# Nanobody variants against an Actinomycetes carrier domain-containing protein

Target, a carrier domain-containing protein or one domain of it: MTQSEVAGLMAEILETDDLAADESFFEVGGTSFLVLTLIARIQERTGVTLRMIDVIRRPTPAGVHALVDGLS

Starting nanobody, numbered sequentially along the chain: EVQLVESGGGVVQPGGSLRLSCAASGFTFPIEIMYWYRQAAGIERELIASISNEGETLYVDSVKGRFTISRDNSENTMYLQMNSLRAEDTGLYYCAATEVEDDEVTTYWGQGTLVTVSS

Modelled complex:
């Protein structure tokens, strides 16, 4: 799953335009509940289950991509 | 001291039902998000369902239509009603809660309750 694909997924969940790689999911209207939505979607696409604490600490397309890449 | 205690696991035939509970104590408040993971033998934990303090729910595709998550905020207790159980639902079911304070993020886990679906 590429960084662009992560950004597209985040944007889809937030119902907004695309996110920059360093743009925070929370600054664009994300919530902790929507973080779990993101985790569920990534799990369904990749089989990788991110921890909520790790996503909250690195809540950008670049950060989440690094988490997925490090676990896959 | 923060604790999450699961109960309700057991052995059930395929097509059967179980209701899991997760009692939370020691939180200063409120618990924003509670959720369920499960872990089958030899597999990493997978997220299955979550619920917010306002009652918003999320289910992964594998359990949609069969599982129902709910919570009682007055008792800080979360429930998972599991219907139409299948052999692949067998595993250890953990509840979890995440607390976000200023610059700290803390996730709490229960000990797990075992669900076995076998014919």
């Amino acid at each position: 799953m590429t960084q662009s694909e992560v950004a597209g997924l985040m944007a889809e969940i937030l119902e907004t335009d695309d996110l920059a790689a360093d743009e925070s999911f929370f600054e664009v209207g994300g919530t902790s509940f929507l973080v779990l939505t993101l985790i569920a979607r990534i799990q369904e696409r990749t089989g990788v289950t991110l921890r909520m604490i790790d996503v909250i600490r690195r809540p950008t397309p670049a950060g989440v991509h690094a988490l997925v890449d490090g676990l896959s | 001291e923060v604790q999450l205690v699961e109960s309700g696991g057991g052995v059930v035939q395929p097509g059967g039902s179980l209701r899991l509970s997760c009692a939370a104590s020691g939180f200063t408040f409120p618990i924003e998000i509670m959720y369920w993971y499960r872990q089958a033998a030899g597999i990493e934990r997978e997220l299955i369902a979550s619920i917010s303090n306002e009652g918003e729910t999320l289910y992964v595709d594998s359990v949609k239509g069969r599982f129902t998550i709910s919570r009682d905020n007055s008792e800080n207790t979360m429930y998972l009603q599991m219907n139409s159980l299948r052999a692949e639902d067998t595993g250890l079911y953990y509840c979890a809660a995440t607390e976000v304070e200023d610059d700290e993020v803390t996730t709490y886990w229960g000990q797990g309750t075992l669900v076995t679906v076998s014919s």

Every structure and outcome here is predicted by computation, and none is measured.

## Trial 1

Problem: The binder's T57 in CDR2 grazes target F33, and T107 in CDR3 grazes target I53. What do T57->W and T107->V do together?

Solution: The variant ranks lower, so the start remains the running best. No reliable pose emerges. Tryptophan may be too bulky here, but either swap could be responsible.

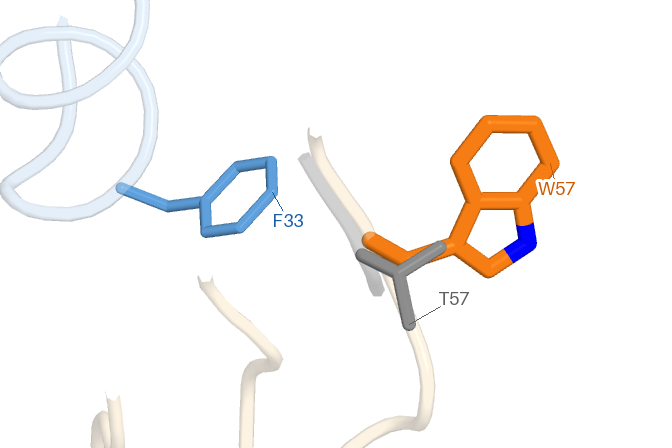
T57->W beside target F33, with the old side chain gray, the new one orange and the target blue. Only one of the repeated predictions is pictured each time, with dashes for its possible hydrogen bonds; the text follows the consensus of the predictions, so the two can differ.

## Trial 2

Problem: Binder T57 only brushes target F33. How does T57->I fare?

Solution: This design is expected to be a stronger binder and becomes the running best. I57 still just brushes target F33, while framework L47 gains contact with target L36. Isoleucine keeps threonine's branched shape without the hydroxyl, and may help indirectly by adjusting how the binder sits.

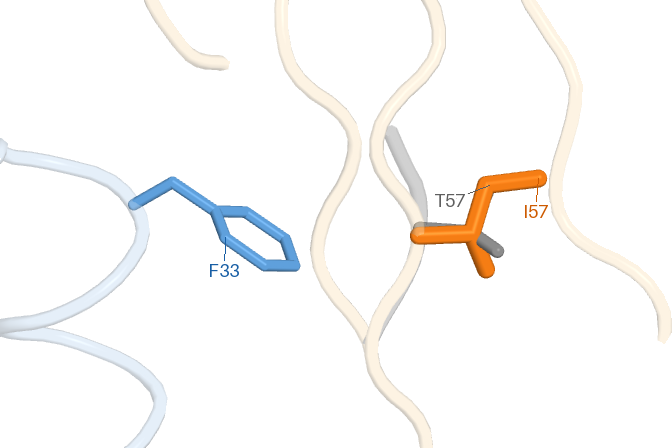
T57->I beside target F33.

## Trial 3

Problem: In CDR1, E32 lightly touches target S32, as binder I57 does target F33. What follows from E32->L with I57->E?

Solution: The pair is far inferior by the score and is dropped. The complex has no dependable pose. A charge near the target's aromatic ring could be costly, though the two swaps are not separated here.

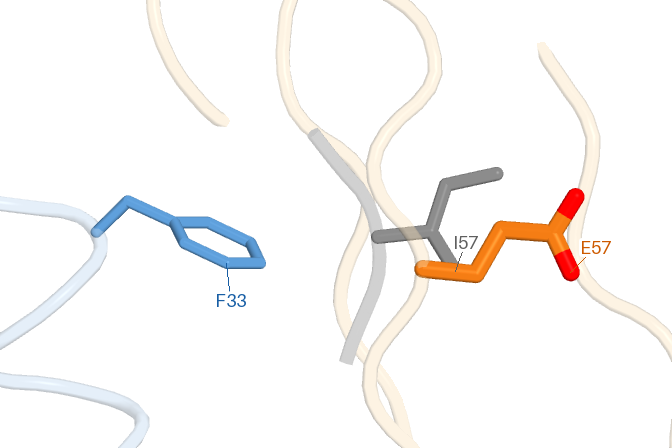
I57->E beside target F33.

## Trial 4

Problem: L58 in CDR2 rests against target F33, L36, T37 and A40, and V105 in CDR3 against target I53 and I56. What happens with L58->K and V105->W?

Solution: A much weaker binder is expected, and neither swap is kept. Its placement is uncertain. One hydrophobic patch receives a charge and the other a large ring, and either might disrupt the fit.

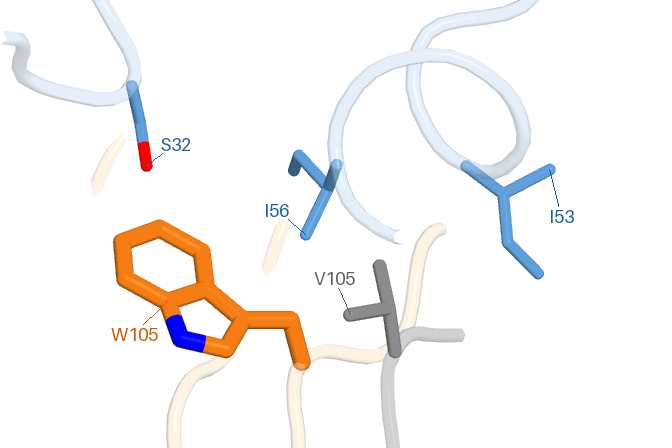
V105->W laid onto the earlier design's pose, with target S32, I53 and I56.

## Trial 5

Problem: Binder L58 lies along a target helix at F33, L36, T37 and A40. What does L58->F do alone?

Solution: It ranks far lower, so leucine stays. The prediction settles on no clear pose. Phenylalanine is also hydrophobic, which suggests that this site selects for shape as well as nonpolar character.

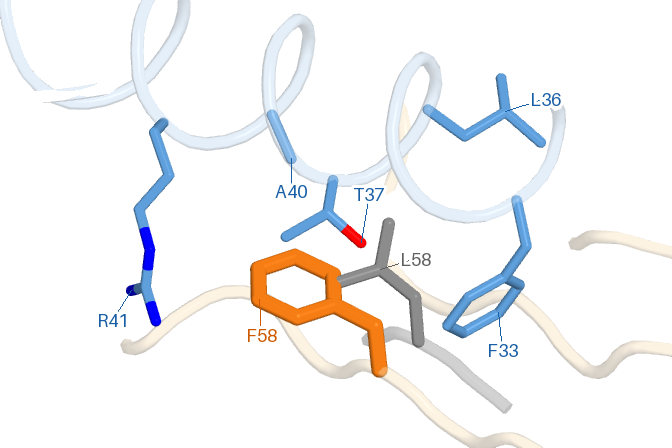
L58->F among target F33, L36, T37, A40 and R41.

## Trial 6

Problem: Binder E32 makes glancing contact with target S32. How does E32->L fare by itself?

Solution: By the score it is inferior, and it is set aside. L32 has no lasting target contact, although binder S52 gains one with target F33. The leucine may be left exposed with nothing to bury itself against.

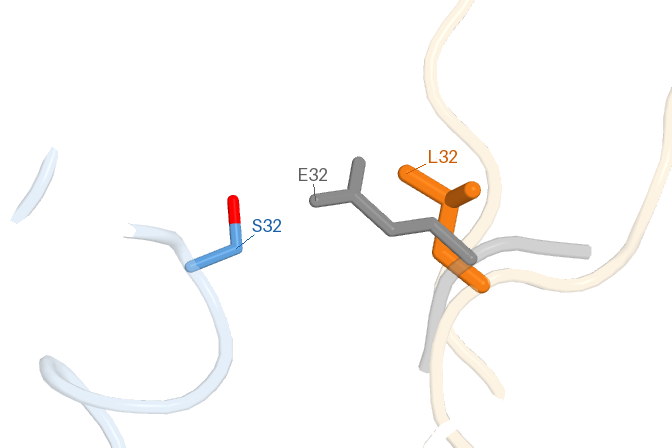
E32->L beside target S32.

## Trial 7

Problem: N53 in CDR2 has no regular target partner, while T98 in CDR3 leans on target M52. What comes of N53->S with T98->I?

Solution: The rank is about the same, and the running best stands. S53 remains unengaged, I98 still meets target M52, and binder E46 picks up target Q43. Extra hydrophobicity at position 98 brings no evident benefit in this pairing.

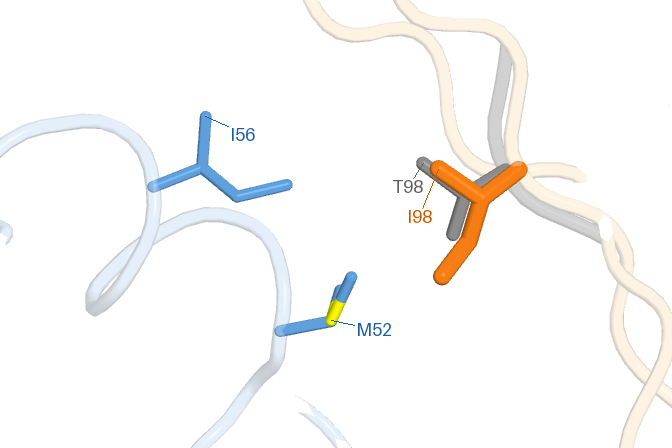
T98->I with target M52 and I56.

## Trial 8

Problem: Neither E54 in CDR2 nor T106 in CDR3 consistently touches the target. What is the effect of E54->S and T106->H?

Solution: Predicted binding is essentially unchanged, and neither swap is carried forward. Both new residues also stay clear of the target, which probably explains the tolerance.

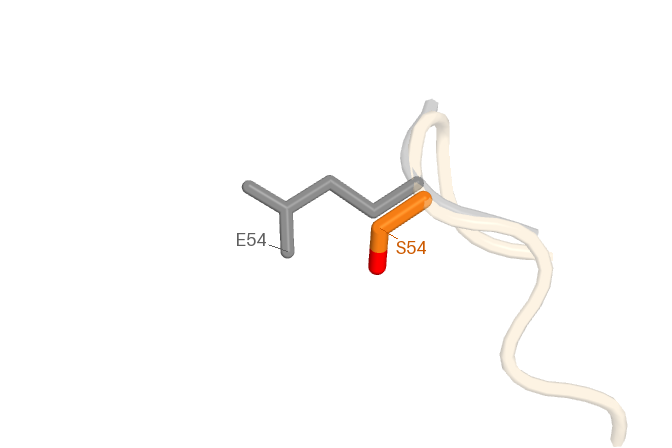
E54->S, with no target residue close enough to draw.

## Trial 9

Problem: E56 in CDR2 lies against target F33. How does the design respond to E56->Y?

Solution: It is expected to be a far weaker binder, so glutamate stays. No trustworthy pose is found. Aromatic rings can stack, but a rigid tyrosine may lack the room or the angle to do so here.

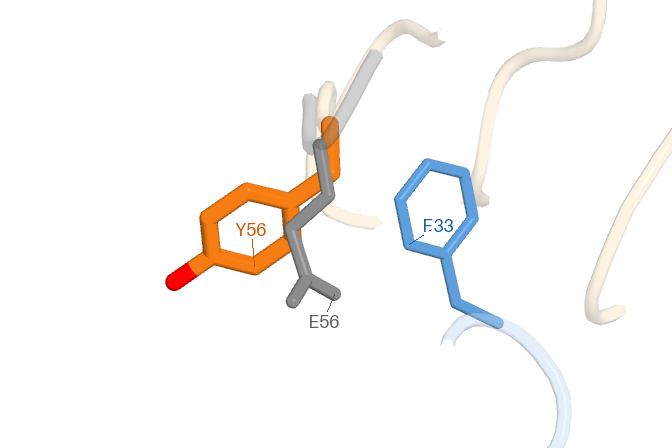
E56->Y beside target F33.

## Trial 10

Problem: Binder L58 contacts target F33, L36, T37 and A40. Where does L58->H rank?

Solution: Far lower, and the swap is discarded. The binder cannot be placed with confidence. A flat, polar ring is probably a poor substitute for branched leucine on this largely nonpolar surface.

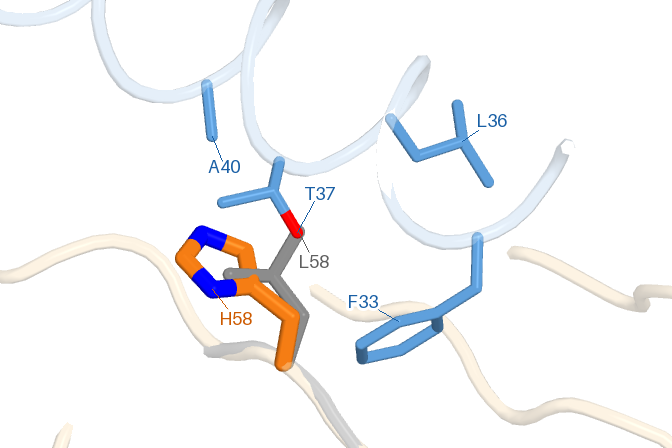
L58->H laid onto the earlier design's pose, with target F33, L36, T37 and A40.

## Trial 11

Problem: I33 in CDR1 sits against target S32, F33 and L36. What does I33->V change?

Solution: The variant is superior by the score and becomes the running best. V33 keeps the same partners. Binder E32 gains a hydrogen bond to the backbone of target S32 and binder S52 meets target F33, while binder L58 loses target T37. In this setting, the smaller side chain may let the neighboring residues settle closer.

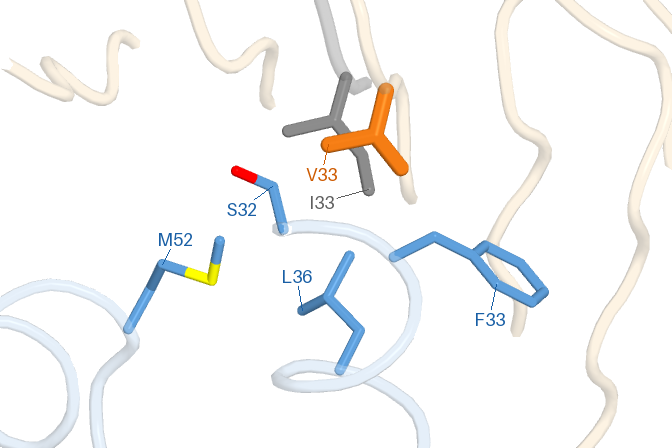
I33->V with target S32, F33, L36 and M52.

## Trial 12

Problem: S50 in CDR2 nestles against target L36, and binder T107 now skims target M52. What do S50->L and T107->I bring?

Solution: Together they rank much lower and are dropped. There is no convincing pose to inspect. Leucine may crowd the target helix where serine fits, but the swap at 107 could also contribute.

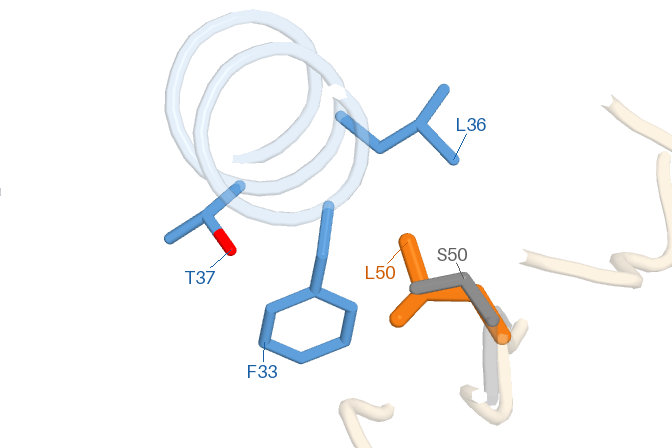
S50->L with target F33, L36 and T37.

## Trial 13

Problem: Binder E32 touches target S32 and hydrogen-bonds to it, including its backbone. Y35 in CDR1 rests on target L36. What results from E32->K with Y35->S?

Solution: A stronger binder is expected, and both swaps enter the running best. K32 has no stable contact, and S35 only grazes target L36. Binder S50, L58 and V60 gain contacts with target F33, T37 and E44, respectively. Binder V33 and L47 lose target S32 and L36, respectively, and a backbone hydrogen bond between binder R45 and target T49 disappears. The binder seems to reseat itself, though neither swap can be credited alone.

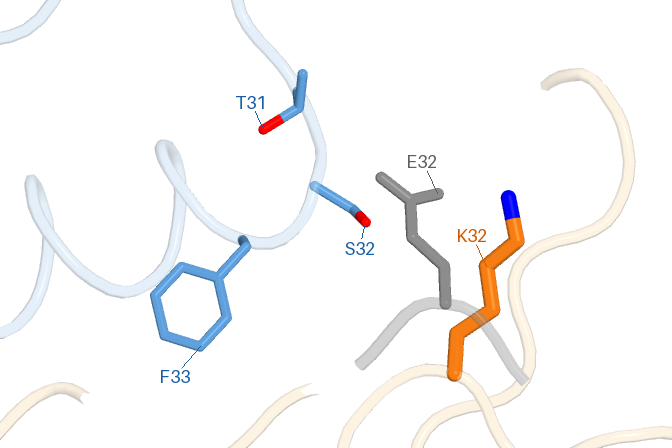
E32->K near target T31, S32 and F33.

## Trial 14

Problem: Binder E56 still leans on target F33. What does reversing its charge with E56->R do?

Solution: The result is inferior by the score and is not kept. R56 also leans on target F33, so the contacts do not explain the drop. Arginine's length or positive charge may be responsible.

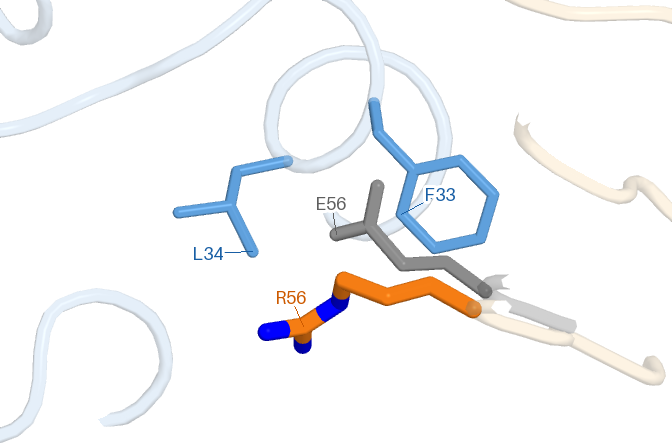
E56->R with target F33 and L34.

## Trial 15

Problem: Binder L58 spans target F33, L36, T37 and A40, and its CDR2 neighbor Y59 brushes target R41 and E44. How do L58->A and Y59->R fare?

Solution: They rank far lower, leaving the running best in place. A58 reaches only target F33, and R59 just skims target E44. Lost packing along the helix is a plausible cause, although the arginine's share is unknown.

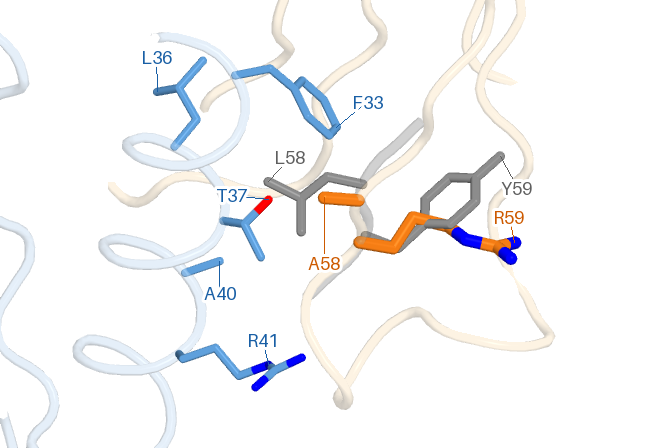
L58->A and Y59->R with target F33, L36, T37, A40 and R41.

## Trial 16

Problem: Binder E56 has target F33 as its partner. What happens with E56->L?

Solution: The two designs are about level by the score, so E56 is retained. L56 keeps the contact with target F33, while binder V33 loses target L36. The negative charge appears dispensable, and moderate size may matter more.

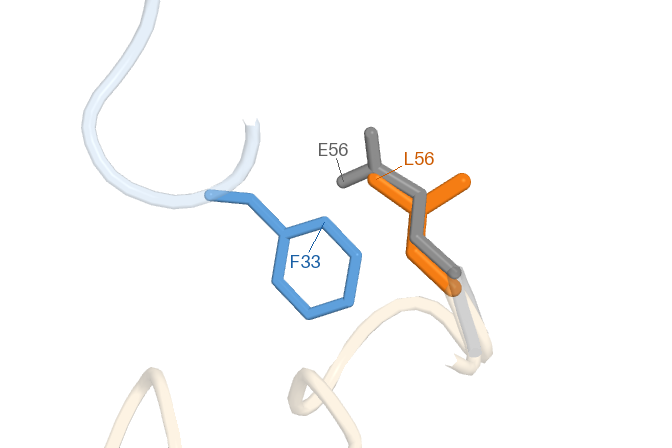
E56->L beside target F33.

## Trial 17

Problem: Binder V33 meets target F33 and L36, and V100 in CDR3 presses on target S32. What is the outcome of V33->I with V100->T?

Solution: This variant ranks higher and becomes the running best. I33 adds target S32 to its partners, while T100 barely reaches that serine. Since valine outranks isoleucine in trial 11, either the preference at 33 depends on its surroundings or T100 supplies the gain.

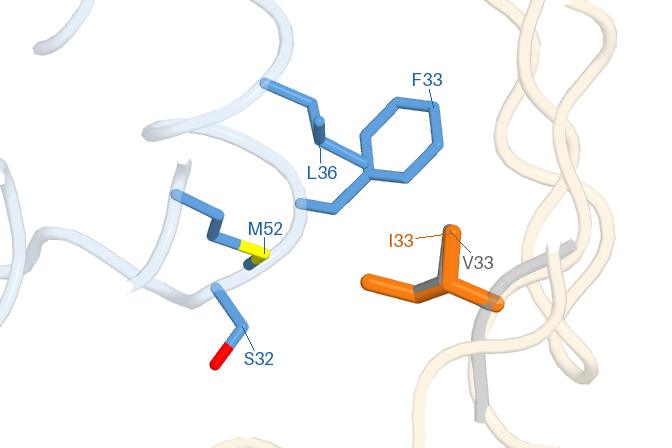
V33->I with target S32, F33, L36 and M52.

## The overall best

The design from trial 17 ranks far higher than the start, and its interface is confidently predicted. It carries E32->K, Y35->S, T57->I and V100->T, with position 33 back at isoleucine.

Its sequence: EVQLVESGGGVVQPGGSLRLSCAASGFTFPIKIMSWYRQAAGIERELIASISNEGEILYVDSVKGRFTISRDNSENTMYLQMNSLRAEDTGLYYCAATETEDDEVTTYWGQGTLVTVSS

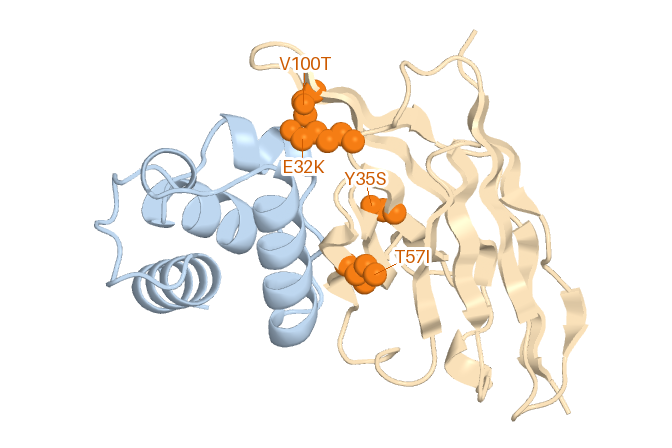
The whole final complex, with the target pale blue, the binder pale orange and side chains that differ from the start as orange spheres.

## What this target wants

The predictions favor compact side chains fitted against the target helix bearing F33, L36, T37 and A40. Binder L58 is the clearest case: phenylalanine and histidine each rank far lower, as do pairs containing lysine or alanine there.

Around target F33, they favor isoleucine or valine at binder position 33, glutamate or leucine at 56, and isoleucine over threonine at 57. Small serines at 50 and 52 complete this patch. K32 and S35 are supported only as a pair, and T100 only alongside I33.

Elsewhere in the best model, binder V105 covers target M52, I53 and I56. Framework L47 and V60 rest on target A40, and L47 and D61 make backbone hydrogen bonds with target Q43 and E44, respectively. No trial isolates these positions.

The predictions argue against rings at binder position 58, tyrosine or arginine at 56, and leucine at 32. Added bulk at 50 or 105, and tryptophan or glutamate at 57, are also suspect, though that evidence comes only from paired swaps.